# Shaping a nanobody against a minor tail protein

A phenylalanine stands out from an alanine-rich helix of the minor tail protein, a large aromatic ring among small neighbors. The starting nanobody was modelled against this helix and the nearby C-terminal stretch, using its three binding loops, CDR1, CDR2 and CDR3.

Target sequence: MAGAADAFKIAAVEAIGALGGLISLHSGDPGTTGANEISGGSYSRLTTTWGSGAIVSGGPNNGKARIVGSTLQFNVPGGTSISYYSVRASNGTFLYARPLTPGVTLNADGVVDVTPEHVYDLETS

Starting nanobody: QLQLVESGGGLVQAGGSMRLSCAASRNIAGALVGWHRQAPGKQRELVAKIIGTVTLYADSVKGRFTISRDNTKNTVYLQMNSLKVEDTAVYYCAAIDLETRRKYWGQGTQVTVSS

This is the structural model for those sequences.
Amino acid sequence: MAGAADAFKIAAVEAIGALGGLISLHSGDPGTTGANEISGGSYSRLTTTWGSGAIVSGGPNNGKARIVGSTLQFNVPGGTSISYYSVRASNGTFLYARPLTPGVTLNADGVVDVTPEHVYDLETS
Amino acid sequence: QLQLVESGGGLVQAGGSMRLSCAASRNIAGALVGWHRQAPGKQRELVAKIIGTVTLYADSVKGRFTISRDNTKNTVYLQMNSLKVEDTAVYYCAAIDLETRRKYWGQGTQVTVSS
Repeated sequence: MAGAADAFKIAAVEAIGALGGLISLHSGDPGTTGANEISGGSYSRLTTTWGSGAIVSGGPNNGKARIVGSTLQFNVPGGTSISYYSVRASNGTFLYARPLTPGVTLNADGVVDVTPEHVYDLETS
Repeated sequence: QLQLVESGGGLVQAGGSMRLSCAASRNIAGALVGWHRQAPGKQRELVAKIIGTVTLYADSVKGRFTISRDNTKNTVYLQMNSLKVEDTAVYYCAAIDLETRRKYWGQGTQVTVSS
């Protein structure tokens, strides 16, 4: 059974996931309003399904809680650079953004896979 | 902006009980809320946190303190039982808005436990 600290961290990432799962892609920093969303071609926003939160073993996030969304396959027009994704409520309202690391630049129309995630640790205030 | 106002502090004898309240200026159901305290000459320390129904306590207060929330009143409580002189501190309410990651602090309320 996970300890009380682990249970709290898992509850926190699951609470963040519950805020929304509609994902948009951006060519620059979305800021606080969702700026720089890409457009064109067959691009559309897609909805991820969040899994259960879990404690990470190993790596730089060892001991933190993580929640992972289902991988999304975005149609992206050629000539597009993508450096961020945003998470939105189901009605489209911008909630927050995350950088993609690494970013992607497409020369021709293509598919970009995005697996959204959140990480939480008790020591951040 | 989210404003937090603590109340309920004061003087209490060791072994006694006291309940602190933290009133929020708006809905905090999507927030991580906690109590911290700072004793004279010491660094501020976490006492308890709550998100949804899940709680976390500092070892020094487990079994004696209970954090709870009433979302209809936008208020979080800290019930403190079996108080000890070492519980003397200024108690601060803090909230983190999970969407924006902004942290908000109240002004604090003094709790003094006399022997």

Every structure and every shift in binding here came from computation, not measurement. Each design was built on the template, meaning the best design so far, and compared with it. Numbering runs sequentially along each chain rather than by an antibody scheme, and residues belong to the nanobody unless marked as the target's.

Design 1. For the A29S+L32A+L98F+K103P variant, predicted binding deteriorated. In the template, L32 of CDR1 lay against target F8 and Y120, while L98 and K103 of CDR3 met target I16 and S125, respectively. A29 had no steady partner. Trimming L32 to alanine may have removed useful hydrophobic surface, but the variant could not be placed reliably, and no single swap could be blamed.

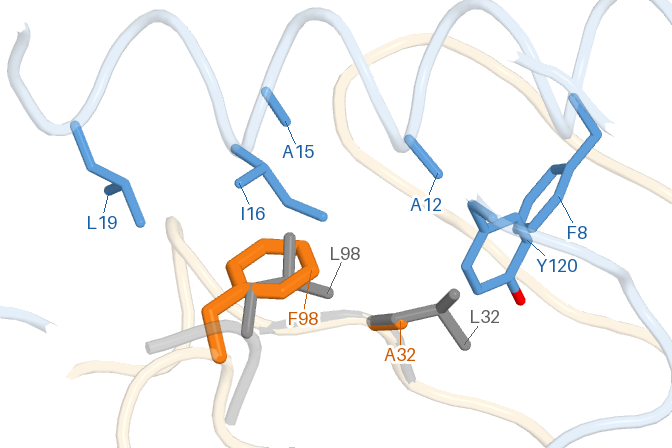
L98F and L32A laid onto the template's pose near target F8, I16 and Y120, with old side chains gray, new ones orange and target residues blue. The close-ups each come from a single predicted structure, whose polar contacts are dashed; the text follows the consensus of the predictions, so the two can differ.

Design 2. The I50W+E99Y variant was a worse predicted binder than the template. I50 in CDR2 had only grazed target F8, and E99 in CDR3 had rested on target L19. Both swaps introduced bulky rings, but without a trustworthy model of the complex, the cause stayed unclear.

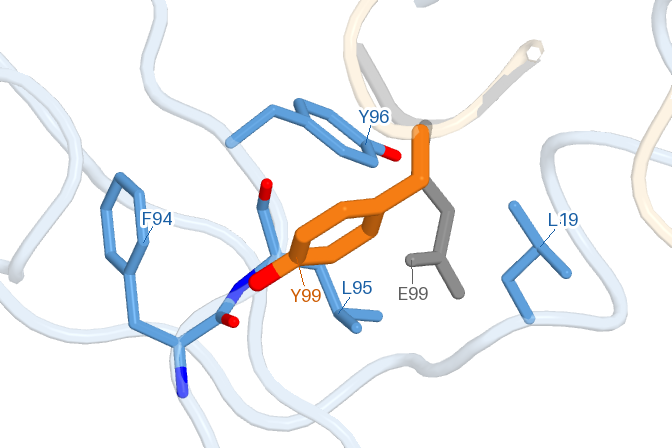
E99Y laid onto the template's pose, beside target L19, F94, L95 and Y96.

Design 3. L56Y+L98F raised a flag for a predicted affinity loss. L56 in CDR2 had covered target A4, A5, F8 and L122, and L98 had touched target I16. Aromatic rings can suit such nonpolar partners, yet this pair yielded no dependable pose to show what had changed.

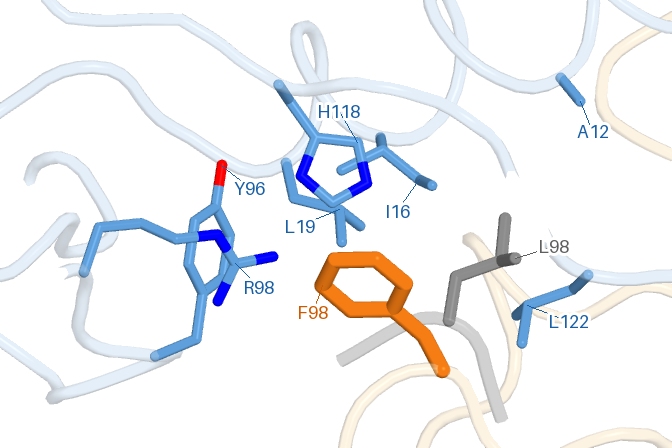
L98F among target A12, I16, L19, Y96 and L122.

Design 4. As I read the prediction, G30N was a gain for binding. G30 in CDR1 had made no steady contact, whereas asparagine reached L19 on the target helix. L98 also picked up target A15, while L56 let go of target L122. Glycine has no side chain, so adding one plausibly extended the interface along the helix. This design became the template.

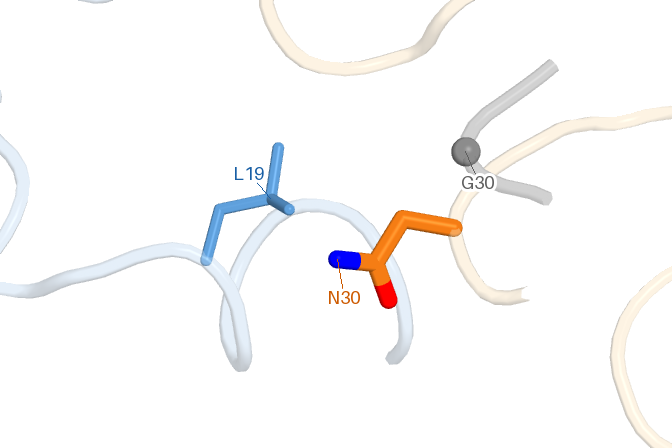
G30N next to target L19.

Design 5. On L56M+L98Q+E99T+R101E, the computed call was far worse. R101 in CDR3 had formed a salt bridge with target D121 and a hydrogen bond to target H118. L98 had sat on target A15 and I16, E99 on target L19 and L95, and L56 on the start of the helix. Reversing a paired charge and making a hydrophobic contact polar were both plausible costs, though no reliable pose emerged to confirm either.

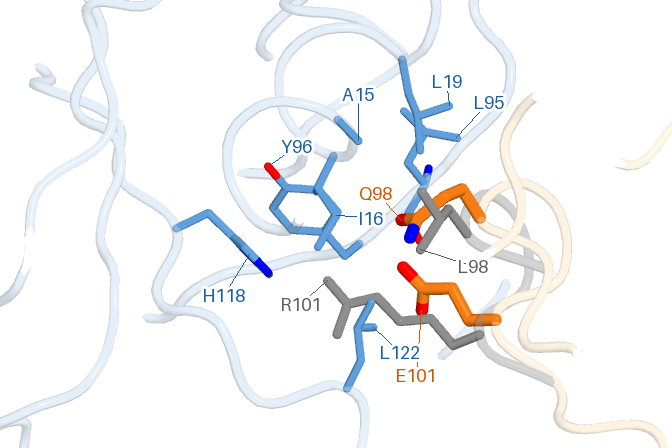
L98Q and R101E laid onto the template's pose, with target A15, I16 and H118.

Design 6. With L32P+I51L+G52L+L56Y, modelled binding deteriorated sharply. L32, I51 and L56 had all touched target F8, with I51 also spanning target A11, A12 and A15. G52 had no stable contact. Reshaping so much around one ring may have spoiled the fit, and proline also restricts the backbone, but the variant's placement was too uncertain to tell.

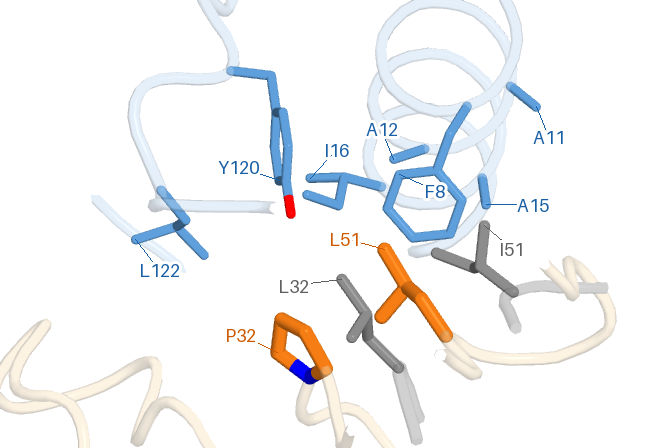
I51L and L32P around target F8, A11, A12 and A15.

Design 7. The L98F+E99A variant was expected to bind less well than the template. The new ring at position 98 kept target I16 and traded target A15 for L19. Alanine at 99 kept target L95 but lost target L19, as did N30. The ring may have been a poor substitute for those contacts, although the two swaps' effects were entangled.

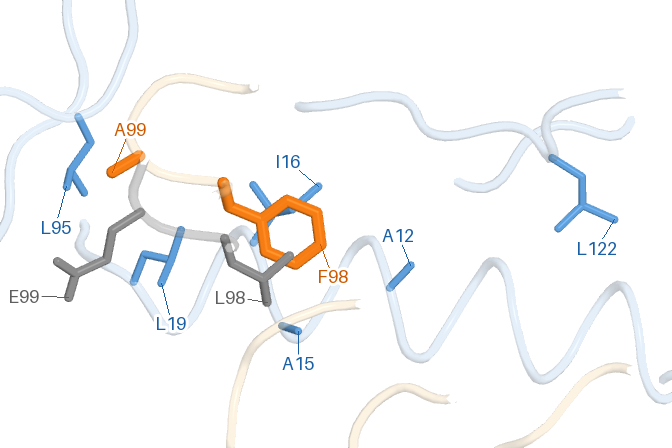
L98F and E99A with target A15, I16, L19 and L95.

Design 8. The flag on E99A alone was a predicted drop in affinity. Glutamate had leaned on target L19 and L95, while alanine merely brushed target T32, F94 and L95. The nanobody shifted: L32 gained target L122 and E123, I51 left target F8 and A11 for I16, and N30 lost target L19. In this template, the longer side chain seemed to help hold the pose.

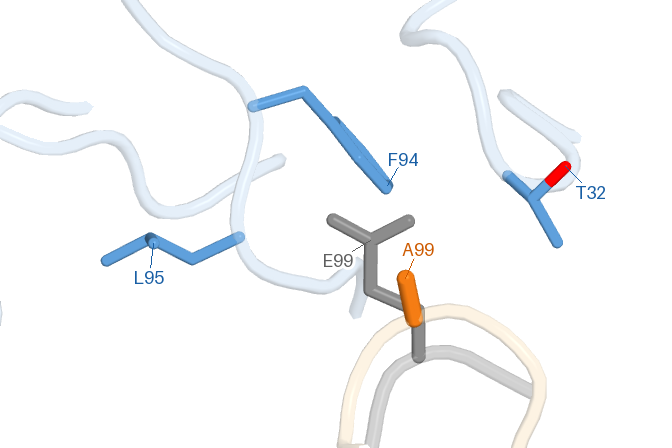
E99A near target T32, F94 and L95, with the old binder laid onto the new pose.

Design 9. By my reading, L32F was a large loss for predicted binding. Leucine had rested against target F8, but phenylalanine met target A12, I16 and Y120 instead, and L98 gained target L19. The contacts alone did not explain so steep a fall. Perhaps the rigid ring fitted this space less comfortably than leucine.

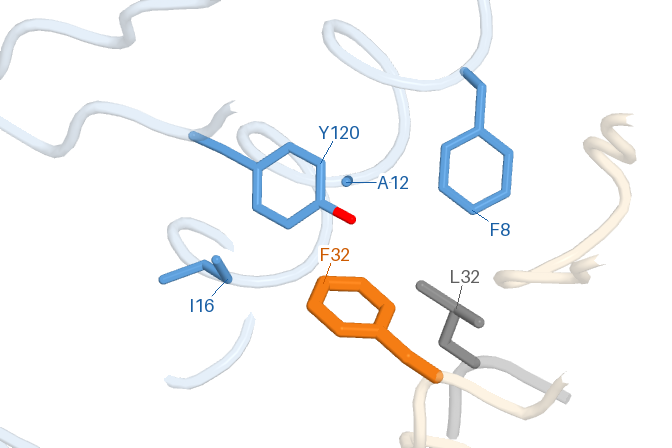
L32F among target F8, A12, I16 and Y120.

Design 10. For G52L+L56Y, the computed call was far better. Where glycine had offered nothing, L52 lay across target A15, I16 and L19, a hydrophobic patch well suited to leucine. Y56 kept target A4, A5 and F8. The pose shifted, moving L32 from target F8 to target L122, E123 and T124, while N30 lost target L19 and I51 lost target A11. The newly covered patch was an attractive explanation, but the credit belonged to the pair. Both swaps, which had appeared with other company in design 6, entered the template.

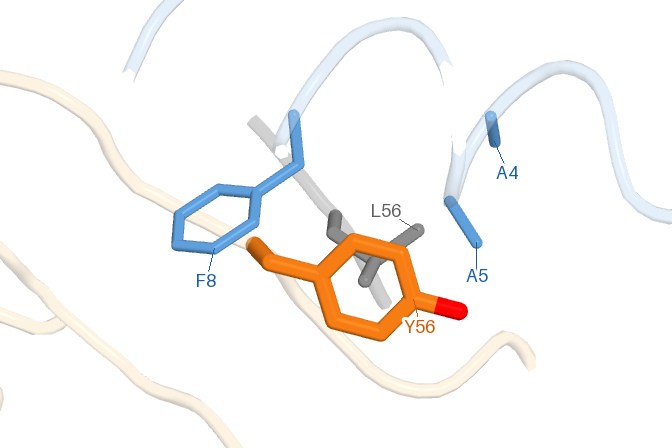
L56Y beside target A4, A5 and F8.

Design 11. For the K103P variant, predicted binding fell steeply. In the new template, K103 lay against target T124 and hydrogen-bonded to the backbone of target T124 and S125. Proline has no hydrogen-bond donor and constrains its own chain, and either property could have unsettled CDR3. No convincing pose was found.

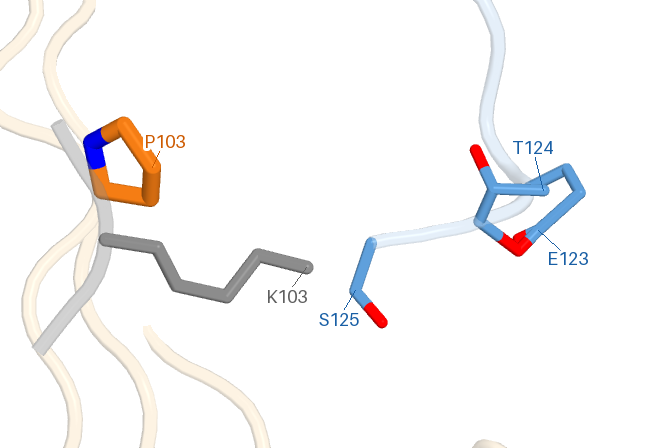
K103P beside target E123, T124 and S125.

Design 12. The L52V+V54H+E99Y+R101H variant was modelled as a far worse binder than the template. L52 had covered its helical patch, V54 target F8 and A11, and E99 target T32 and F94. R101 had paired with target D121, despite sitting near the like charge of target R98. Mostly neutral histidine would probably give up that salt bridge, but with no settled pose, the damage could not be apportioned.

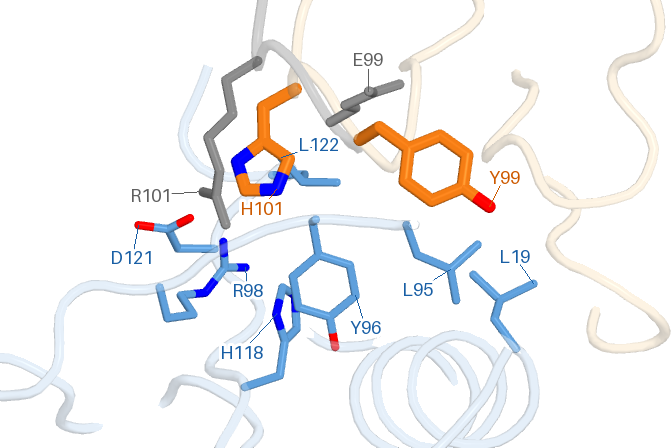
E99Y and R101H near target L95, R98, H118 and D121.

Design 13. V54T drew a flag for a large predicted affinity loss. This CDR2 position still touched target F8 and A11. Elsewhere, L32 moved from target L122 and E123 back to target F8 and Y120, I51 lost target I16, and N30 regained target L19. Threonine resembles valine with a hydroxyl replacing one methyl, so the likely cost was a polar group pressed against a nonpolar surface.

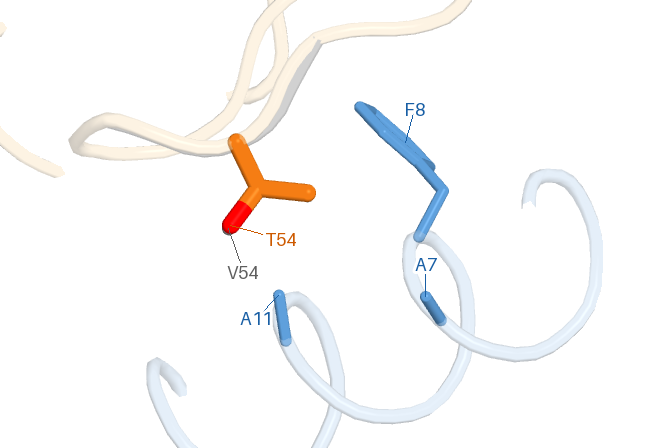
V54T near target A7, F8 and A11, with the old binder laid onto the new pose.

Design 14. As I see it, A95R+K103S was a heavy loss for computed binding. A95 in CDR3 had no steady target contact, so arginine there may have disturbed the nanobody itself. Serine may also have been too short to keep K103's hydrogen bonds to target T124 and S125. The complex was too uncertain to test either idea.

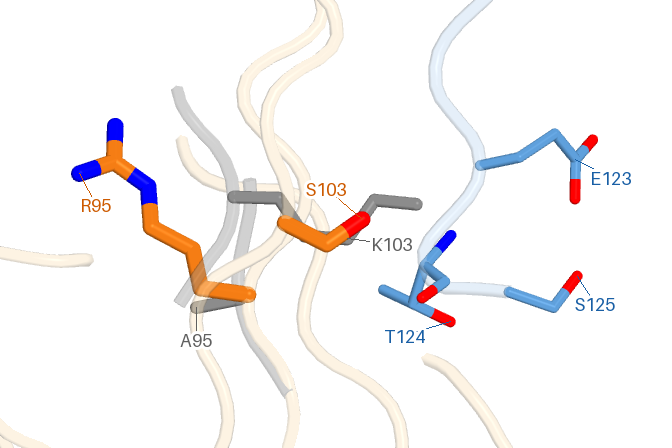
K103S and A95R laid onto the template's pose, by target E123, T124 and S125.

Design 15. On L52F, the predicted call was about the same. Phenylalanine covered target A15, I16 and L19 just as leucine had, and L32 regained target F8. This patch apparently accepted either large hydrophobic side chain. The template kept L52.

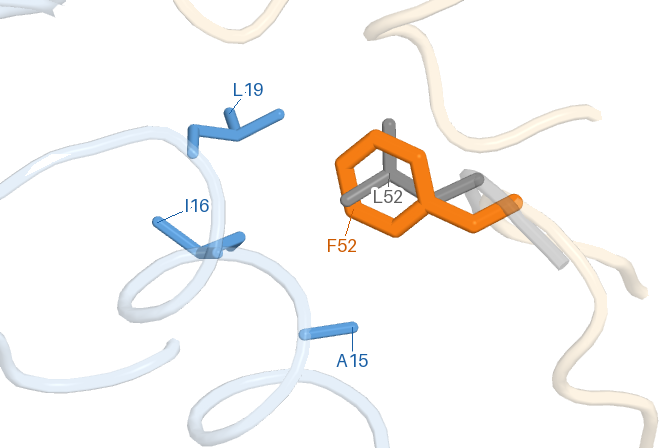
L52F against target A15, I16 and L19.

Design 16. With Y56V, expected binding deteriorated greatly. Tyrosine had spanned target A4, A5 and F8, but valine reached only the last of these. H36 also lost its hydrogen bond and packing with target T124, and K49 its salt bridge to target E123. Valine was probably too short to cover the start of the helix.

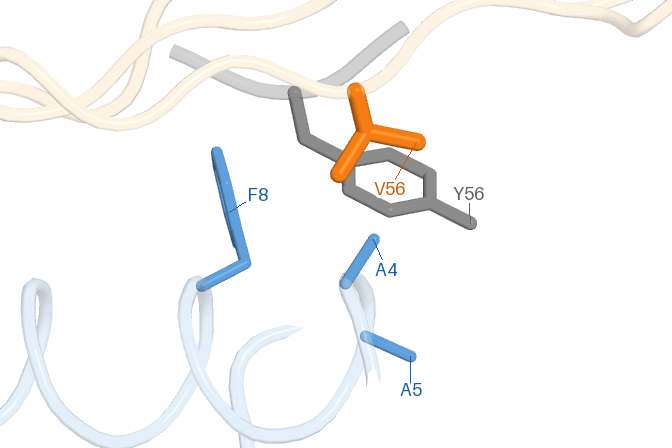
Y56V with target A4, A5 and F8.

Design 17. The Y56F+A94Q+A95S+E99A variant was a better predicted binder than the template. F56 held target A4 and F8 but released target A5. In CDR3, position 94 gave up target T124, S95 made no steady contact, and A99 only skimmed target T32, F94, L95 and Y96. K49 gained packing against target E123, while L32 and H36 lost target T124. These contacts did not readily explain the gain, and E99A alone had hurt an earlier template. All four swaps were carried forward, with none singled out.

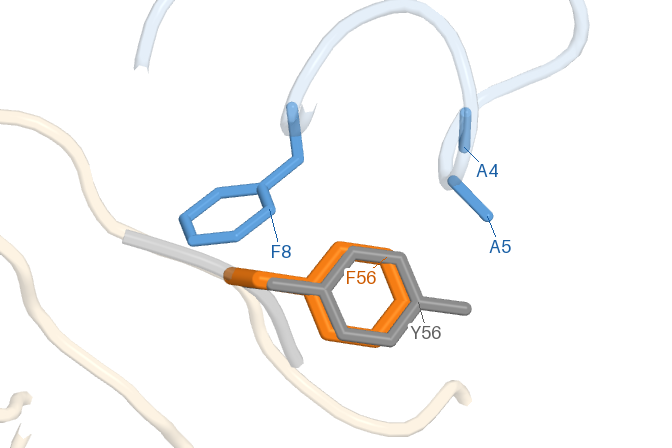
Y56F alongside target A4, A5 and F8.

Design 18. I96V was flagged as making little or no difference to predicted affinity. Both isoleucine and valine at this CDR3 position rested on target L122, suggesting that the extra carbon added little. The template kept I96.

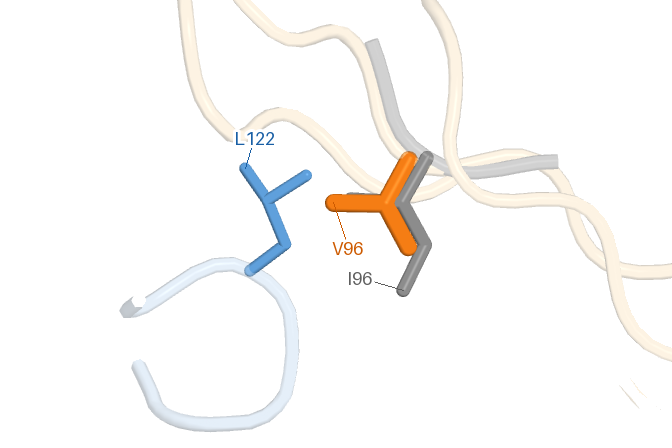
I96V next to target L122.

The best overall was design 17, predicted to bind far better than the start and with a confidently modelled interface. Relative to the starting nanobody, it carried G30N+G52L+L56F+A94Q+A95S+E99A.

Final sequence: QLQLVESGGGLVQAGGSMRLSCAASRNIANALVGWHRQAPGKQRELVAKIILTVTFYADSVKGRFTISRDNTKNTVYLQMNSLKVEDTAVYYCQSIDLATRRKYWGQGTQVTVSS

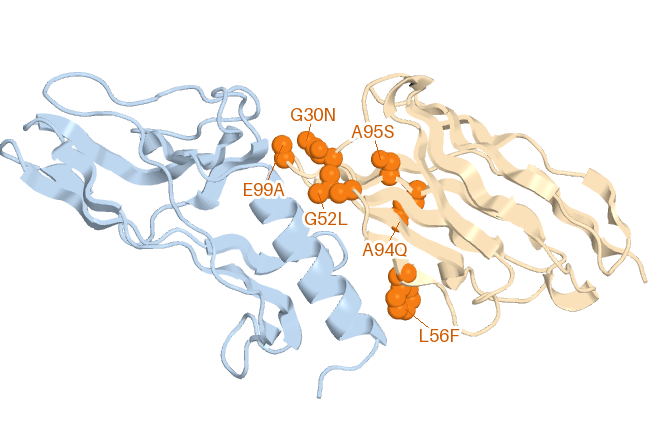
The whole final complex, with the target pale blue, the binder pale orange and side chains that differ from the start as orange spheres.

The predictions favored a hydrophobic cover for the target helix, supplied mostly by CDR2. That meant an aromatic ring at 56 over target A4 and F8, nonpolar valine at 54 against target F8 and A11, and leucine or phenylalanine at 52 across target A15, I16 and L19. I51 lay over target F8, A12 and I16, while N30 reached target L19 and L98 bridged target I16 and Y96.

Along the target's C-terminal loop, the favored design combined aliphatic packing with positive charge. L32 and I96 met target L122, K49 paired with target E123, and R101 paired with target D121.

The clearest things to avoid, each a large predicted loss on its own, were phenylalanine at 32, polar threonine at 54, short valine at 56 and proline at 103. Every design that replaced L98 or R101 also fared worse, though always alongside other swaps, so the predictions more tentatively favored keeping that leucine and that positive charge.